# Reading a nanobody interface with an R3H domain protein

The target is an R3H domain protein from Candidatus Woesebacteria, possibly just one domain of the full protein. The site is largely helical, bordered by strands and loops, and mixes charged and polar side chains with a few hydrophobic ones. All structures and binding outcomes here are computed, not measured.

Target sequence: MTEEKVTVKLENFLEEYFKLIELEVTFNVVEEVEVVKVNLKTDGDVAGLLIGAKGKNIYSFQRLLNIIFNREEGQKNIVVNVDDWREKEEDRLEELARKTADHVKETGQPQNLYNLSASQRRIIHTFLAEFEGIKTESQGEGDERFLVVSAS

Starting nanobody: QVQLQESGGGLVQAGGSLRLSCAASGSGVRIIDAGWYRQAPGKEREFVAGITELGRTVYADSVKGRFTISRDNAKNTVYLQMNSLKPEDTAVYYCAVGTDDDDDESPEPNPDDGYWGQGTQVTVSS

The two are predicted to dock like this:
Amino acid sequence: MTEEKVTVKLENFLEEYFKLIELEVTFNVVEEVEVVKVNLKTDGDVAGLLIGAKGKNIYSFQRLLNIIFNREEGQKNIVVNVDDWREKEEDRLEELARKTADHVKETGQPQNLYNLSASQRRIIHTFLAEFEGIKTESQGEGDERFLVVSAS
Amino acid sequence: QVQLQESGGGLVQAGGSLRLSCAASGSGVRIIDAGWYRQAPGKEREFVAGITELGRTVYADSVKGRFTISRDNAKNTVYLQMNSLKPEDTAVYYCAVGTDDDDDESPEPNPDDGYWGQGTQVTVSS
Repeated sequence: MTEEKVTVKLENFLEEYFKLIELEVTFNVVEEVEVVKVNLKTDGDVAGLLIGAKGKNIYSFQRLLNIIFNREEGQKNIVVNVDDWREKEEDRLEELARKTADHVKETGQPQNLYNLSASQRRIIHTFLAEFEGIKTESQGEGDERFLVVSAS
Repeated sequence: QVQLQESGGGLVQAGGSLRLSCAASGSGVRIIDAGWYRQAPGKEREFVAGITELGRTVYADSVKGRFTISRDNAKNTVYLQMNSLKPEDTAVYYCAVGTDDDDDESPEPNPDDGYWGQGTQVTVSS
């Protein structure tokens, strides 16, 4: 018996989901070699809602889709993007890391980076590994946690 | 919730190769980014290699050209291919992953959030 493709199941779900929450979102679902991509396109204000602070909404939505549709061994992971947000965010974090490292080297003074998710702090730490004489340390708790970048 | 399964460590002669694996499992959890760290006896844990969500890689100078980090999104797994191993590479190797569930613990050199593996011993004999 032939089962309906996961891409069709995803498309049907997404159509109903955005209809129910009354958001105007264009989407496509593309099966690639290693993943199934869900590409959402929308206007700027709605994009912000879909992404959420520090990307929390887009990642939670991605996890939900995988819980629902990626239940069997051998099924491909589902990756969600809103416009080109993932690419832009990685570029932004790299640029922030570079600017921060340059500033710390120039002034000798530590710099604190606020309003970053754990994932964003980890990515900045990764990019900062390219810089000699720079160290990082997260401080604070929960939502108040921040990244300290200093000369080492 | 999220579980990390490390494998691939062991004893190898200098000049040899090992491939470390770190597989993440858990309902609906996906790797966003990952890194490998190592700690030799009497030393602090140090960064070895990292890979971002979009596949960009960063390496410590001591392993550039010899080690390659990669991942397989379909298997939710991160790899470290270690070639031309030296006795100085002897350490416990830890994988650290970030996931799309950022409510959990984070691993870094100064661990913040994310998930750490239990560590796997790599021993390089001369």

Numbering is sequential along each chain, not by an antibody scheme. Changes are always made in the binder.

## 1. D112N + D113Q

Q: In CDR3, D112 grazes target S138 and D113 grazes target R145. What does replacing both acids with amides do?

A: The modelled interface holds about level, so the start remains the running best. N112 brushes target E137, while Q113 hydrogen-bonds to target R145 and the S138 backbone. Lost packing elsewhere, including binder P109 on target H125, may offset these bonds.

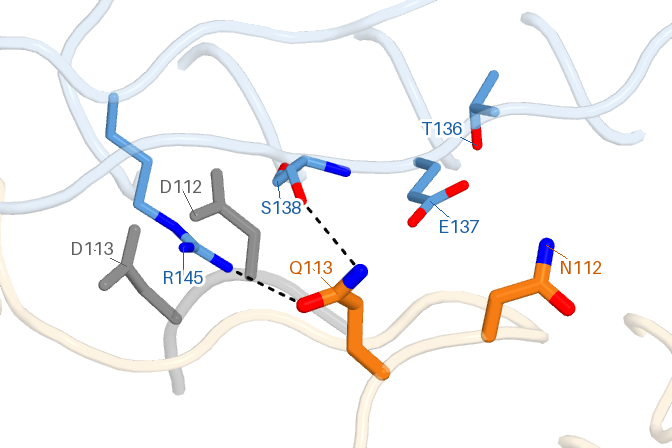
D112N + D113Q near target E137, S138 and R145, with the old binder overlaid on the new pose, old side chains gray, new ones orange and target residues blue. These views use one predicted model apiece and draw its polar contacts as dashes; the description keeps to bonds found in a majority of the models.

## 2. D33T + V97Q

Q: D33 in CDR1 packs against target R122 and I123 and forms a salt bridge with R122, which V97 in CDR3 only skims. How do threonine and glutamine fare?

A: The modelled interface deteriorates sharply, and the mutant cannot be placed reliably. Threonine cannot make the salt bridge, a plausible cause, though V97Q may also contribute.

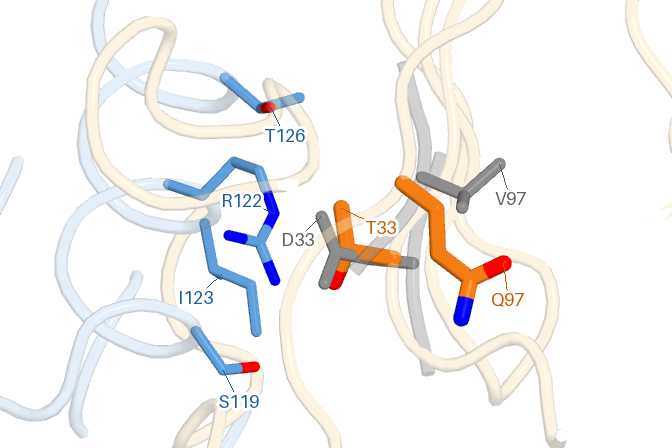
D33T + V97Q overlaid on the earlier design's pose, near target R122 and I123.

## 3. D33E + D113N

Q: What if D33, the partner of target R122 and I123, grows longer but stays acidic, while D113, barely reaching target R145, turns neutral?

A: The modelled interface deteriorates. E33 keeps the salt bridge but leaves target I123, and N113 has no lasting contact. Since D113Q was tolerated in mutant 1, the extra length at 33 is the likelier problem.

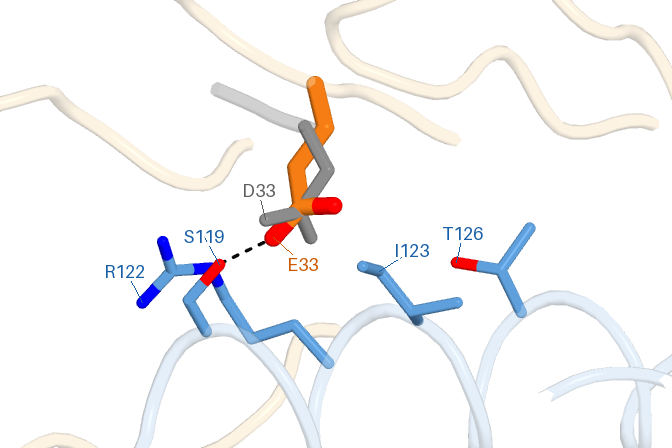
D33E beside target S119, R122 and I123.

## 4. I32N + L54I

Q: I32 in CDR1 rests on target Y59. L54 in CDR2 lies against target R86, E87 and E90, its backbone hydrogen-bonded to E90. What follows from asparagine at 32 and isoleucine at 54?

A: Little changes in the modelled interface, and the start is kept. N32 merely grazes target Q62, while I54 preserves the packing without the backbone bond. A new salt bridge from binder K64 to target E130 may help compensate.

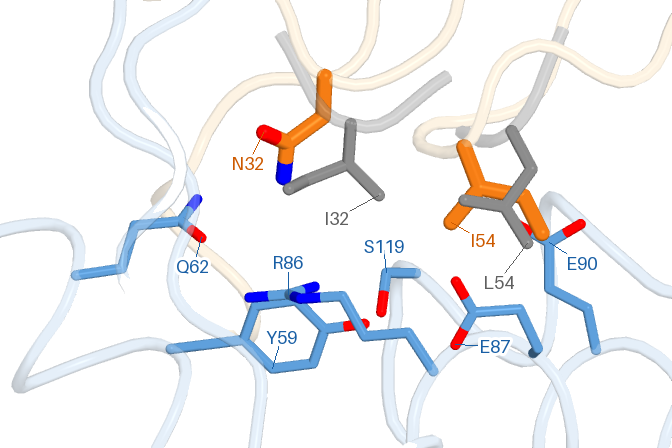
I32N + L54I among target Y59, Q62, R86, E87 and E90.

## 5. L54Y + S106K

Q: L54 sits against target R86, E87 and E90, and S106 in CDR3 skims target A118 and R122. What do an aromatic ring and a positive charge bring?

A: They bring a large deterioration in the modelled interface. Y54 packs on target V79 and R86, abandoning E87 and E90, and K106 finds no stable partner. The ring may fit poorly, or the lysine may be repelled by target R122.

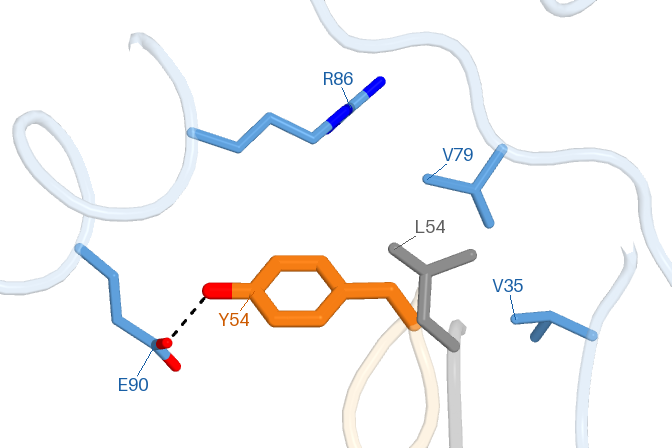
L54Y near target V79, R86 and E90, with the old binder overlaid on the new pose.

## 6. I32W

Q: I32 packs on target Y59. How does tryptophan compare?

A: The modelled interface deteriorates. W32 lies against target Q62, N66 and N77 instead, and binder L54 loses its backbone bond to target E90. Mutant 4 gave up both that bond and the Y59 contact without clear cost, so a bulky ring among polar amides seems the better explanation.

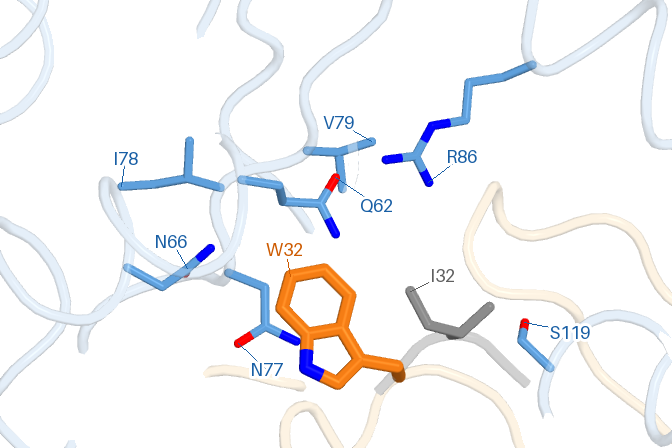
I32W beside target Q62, N66 and N77.

## 7. G28R + R30N

Q: In CDR1, G28 lightly touches target R63, N66 and I67. R30 packs on target N66, N70 and N77, hydrogen-bonding to N66 and N77. What happens with arginine at 28 and asparagine at 30?

A: The modelled interface improves, making this the running best. R28 hydrogen-bonds to the side chain and backbone of target N70, and through its own backbone to target R63. N30 holds target N77 and adds a bond to the I78 backbone. The long arginine and short amide seem to cover this polar patch better together, though neither can be credited alone.

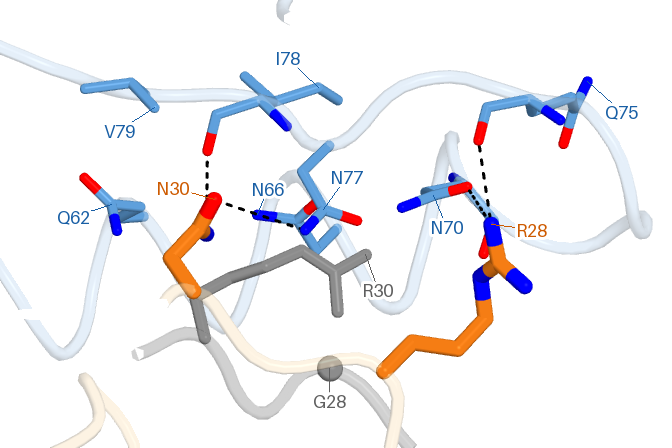
G28R + R30N near target N66, N70, N77 and I78.

## 8. D100L + D102Q

Q: In the running best, CDR3 residues D100 and D102 form salt bridges with target R63 and R122 respectively, and D100 hydrogen-bonds to target Q62. What is the effect of removing both charges?

A: The modelled interface deteriorates. L100 packs on target Q62 and N66, with a backbone bond to R63, while Q102 only brushes R63. Losing the salt bridges probably matters, as may the contacts lost in CDR1.

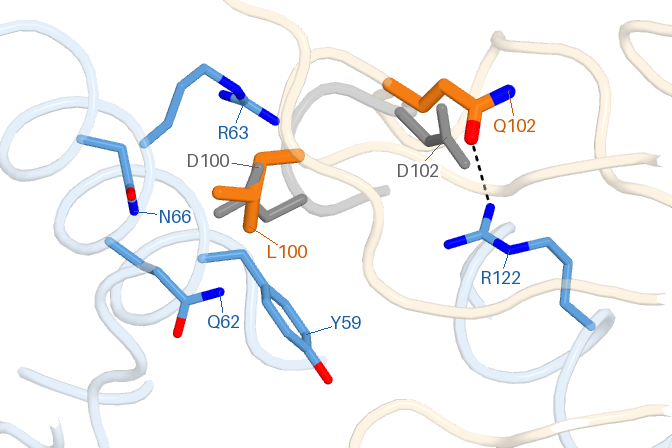
D100L + D102Q near target Q62, R63, N66 and R122.

## 9. N30K

Q: N30 hydrogen-bonds to target N77 and the I78 backbone. What does lysine do here?

A: With lysine, the modelled interface deteriorates. K30 barely reaches target N70 and N77, and binder R28 loses its backbone bond to target R63. A short amide, able to both donate and accept hydrogen bonds, appears to suit this strand edge better than a long cation.

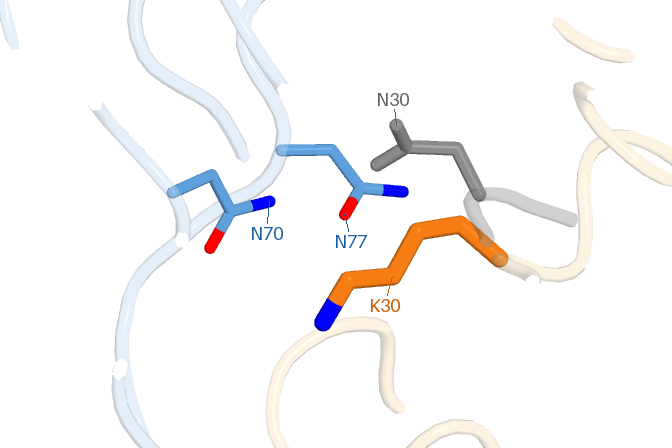
N30K near target N70 and N77, with the old binder overlaid on the new pose.

## 10. L54E + P109N

Q: L54 packs on target R86, E87 and E90, and P109 in CDR3 now rests on target R122. How does a polar replacement for each fare?

A: The modelled interface deteriorates badly. The pose shifts, E54 makes only glancing contacts, N109 makes no steady ones, and binder N30 loses its hydrogen bonds. Repulsion between E54 and target E87 and E90 is plausible, though losing proline's rigidity could also matter.

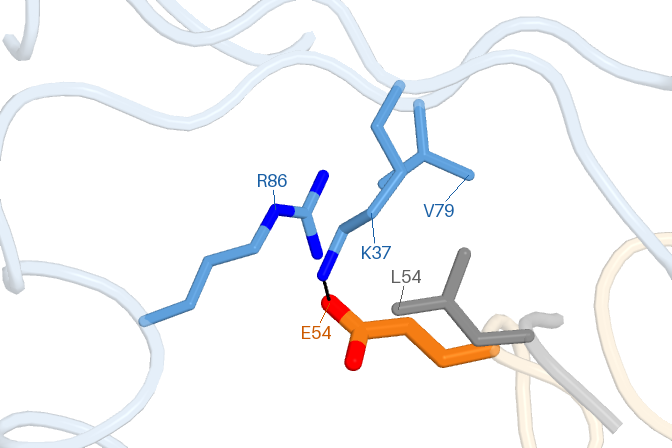
L54E near target K37, V79 and R86, with the old binder overlaid on the new pose.

## 11. N110G

Q: N110 in CDR3 now only skims target H125 and S138. What comes of removing its side chain?

A: The modelled interface improves, and this mutant becomes the running best. G110 itself just grazes target E137 and S138, but binder D33 gains a hydrogen bond to target S119, and the binder's P107 backbone gains one to target R122. Glycine's flexibility may let the loop settle better, despite some lost packing.

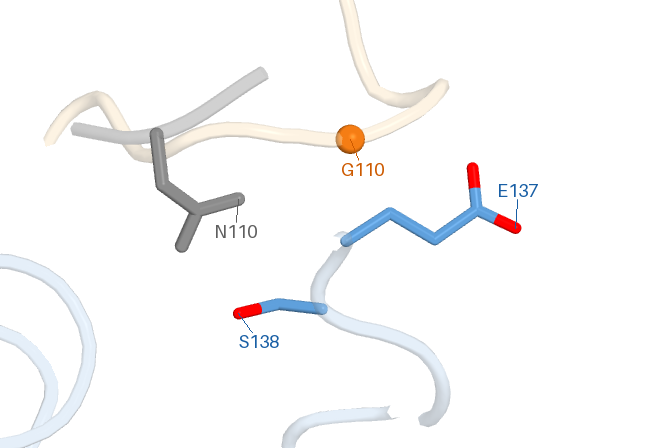
N110G near target E137 and S138, with the old binder overlaid on the new pose.

## 12. N30Q + I32Y

Q: N30 bonds to target N77 and I78, while I32 now packs on target Y59 and S119. What if both grow?

A: The modelled interface deteriorates. Q30 bonds to target N66 instead of N77 and I78. Y32 keeps target Y59 and bonds to Q62, but leaves S119. Either could be responsible, since larger residues also fared poorly in mutants 6 and 9.

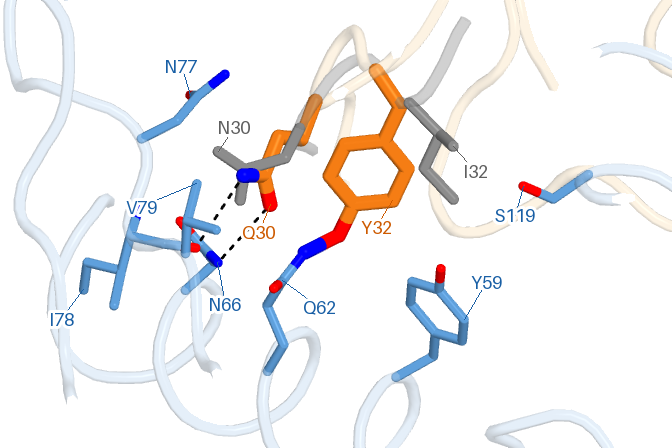
N30Q + I32Y among target Y59, Q62, N66, N77 and I78.

## 13. I32L + G98E

Q: I32 packs on target Y59 and S119, and G98 in CDR3 lightly touches target S119 and R122. What do leucine and glutamate offer?

A: A steep deterioration in the modelled interface follows. L32 retains only target Y59. E98 presses against target A118, S119 and R122 without forming a salt bridge, and binder D33 stops packing on S119. Crowding at 98 is a reasonable suspect, but that change is not tested alone.

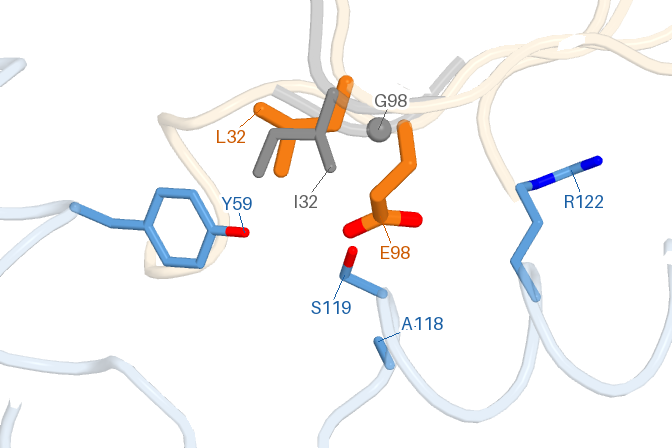
I32L + G98E near target Y59, A118, S119 and R122.

## 14. D101F

Q: D101 in CDR3 now barely touches target R63. How does phenylalanine compare?

A: The modelled interface is essentially unchanged, so the running best stands. F101 packs on target R63, as aromatic rings often do with arginine, perhaps gaining about as much as the lost charge costs.

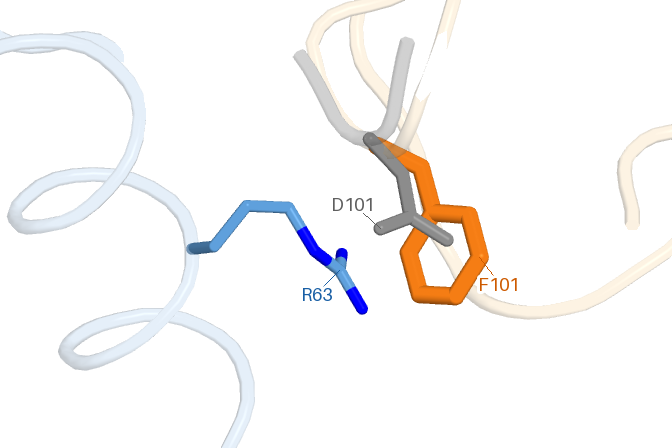
D101F beside target R63.

## 15. P111N + Y115K

Q: In CDR3, P111 packs on target E137, and Y115 has no lasting target contact. What do asparagine and lysine do?

A: The modelled interface improves, giving a new running best. N111 only grazes target E137, and K115 makes no steady contact. The binder's S106 backbone gains a bond to target R122, and binder D104 moves away from the like-charged target D143, although that also happens in mutant 14 without benefit. The contacts do not clearly explain the gain.

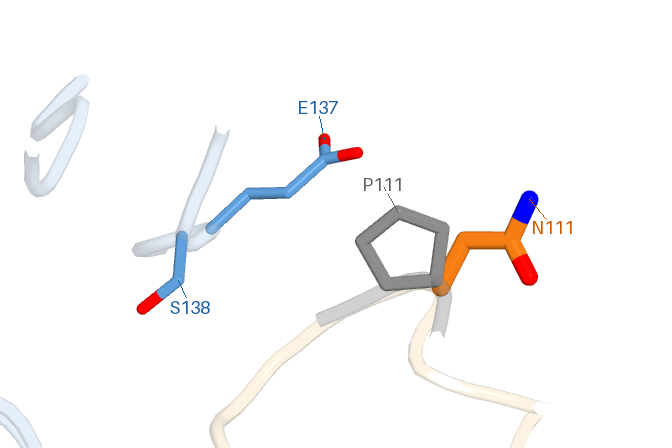
P111N near target E137 and S138.

## What the target wants

The best design overall carries G28R + R30N + N110G + P111N + Y115K. Its modelled interface is greatly improved over the start and is predicted with confidence.

Final nanobody: QVQLQESGGGLVQAGGSLRLSCAASGSRVNIIDAGWYRQAPGKEREFVAGITELGRTVYADSVKGRFTISRDNAKNTVYLQMNSLKPEDTAVYYCAVGTDDDDDESPEPGNDDGKWGQGTQVTVSS

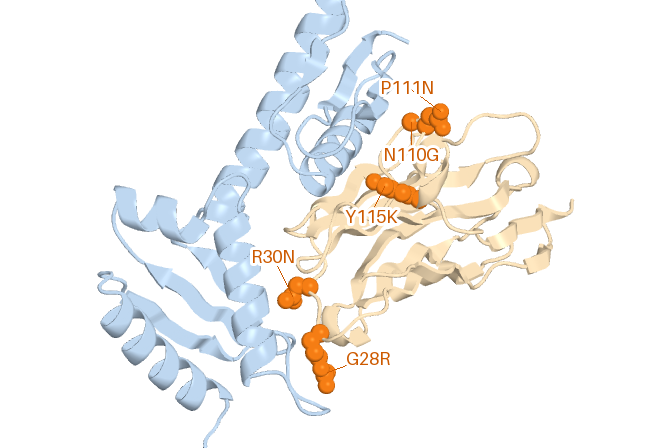
The whole final complex, with the target pale blue, the binder pale orange and side chains that differ from the start as orange spheres.

In CDR1, the predictions favor arginine at 28 by target N70, paired with asparagine at 30 against target N77 and I78. They favor a modestly sized residue such as isoleucine at 32, and aspartate at 33 facing target S119, R122 and I123.

In CDR2, they favor leucine or isoleucine at 54 against target R86, E87 and E90. Binder E53 and R56 form salt bridges with target R86 and E94 respectively, and framework F47 packs on target T126 and A129, though none of the three is varied.

In CDR3, they favor glycine at 110 and the N111 and K115 pair, and they tolerate phenylalanine at 101. The final loop sets backbone hydrogen bonds against target R122, with binder E108 bridging to target R121 and R145.

The predictions argue against lysine at 30, tryptophan at 32 and removing the acids at 100 and 102 together. On the weaker evidence of paired changes, they also discourage glutamine at 30, tyrosine at 32, replacing D33, tyrosine or glutamate at 54, and glutamate at 98.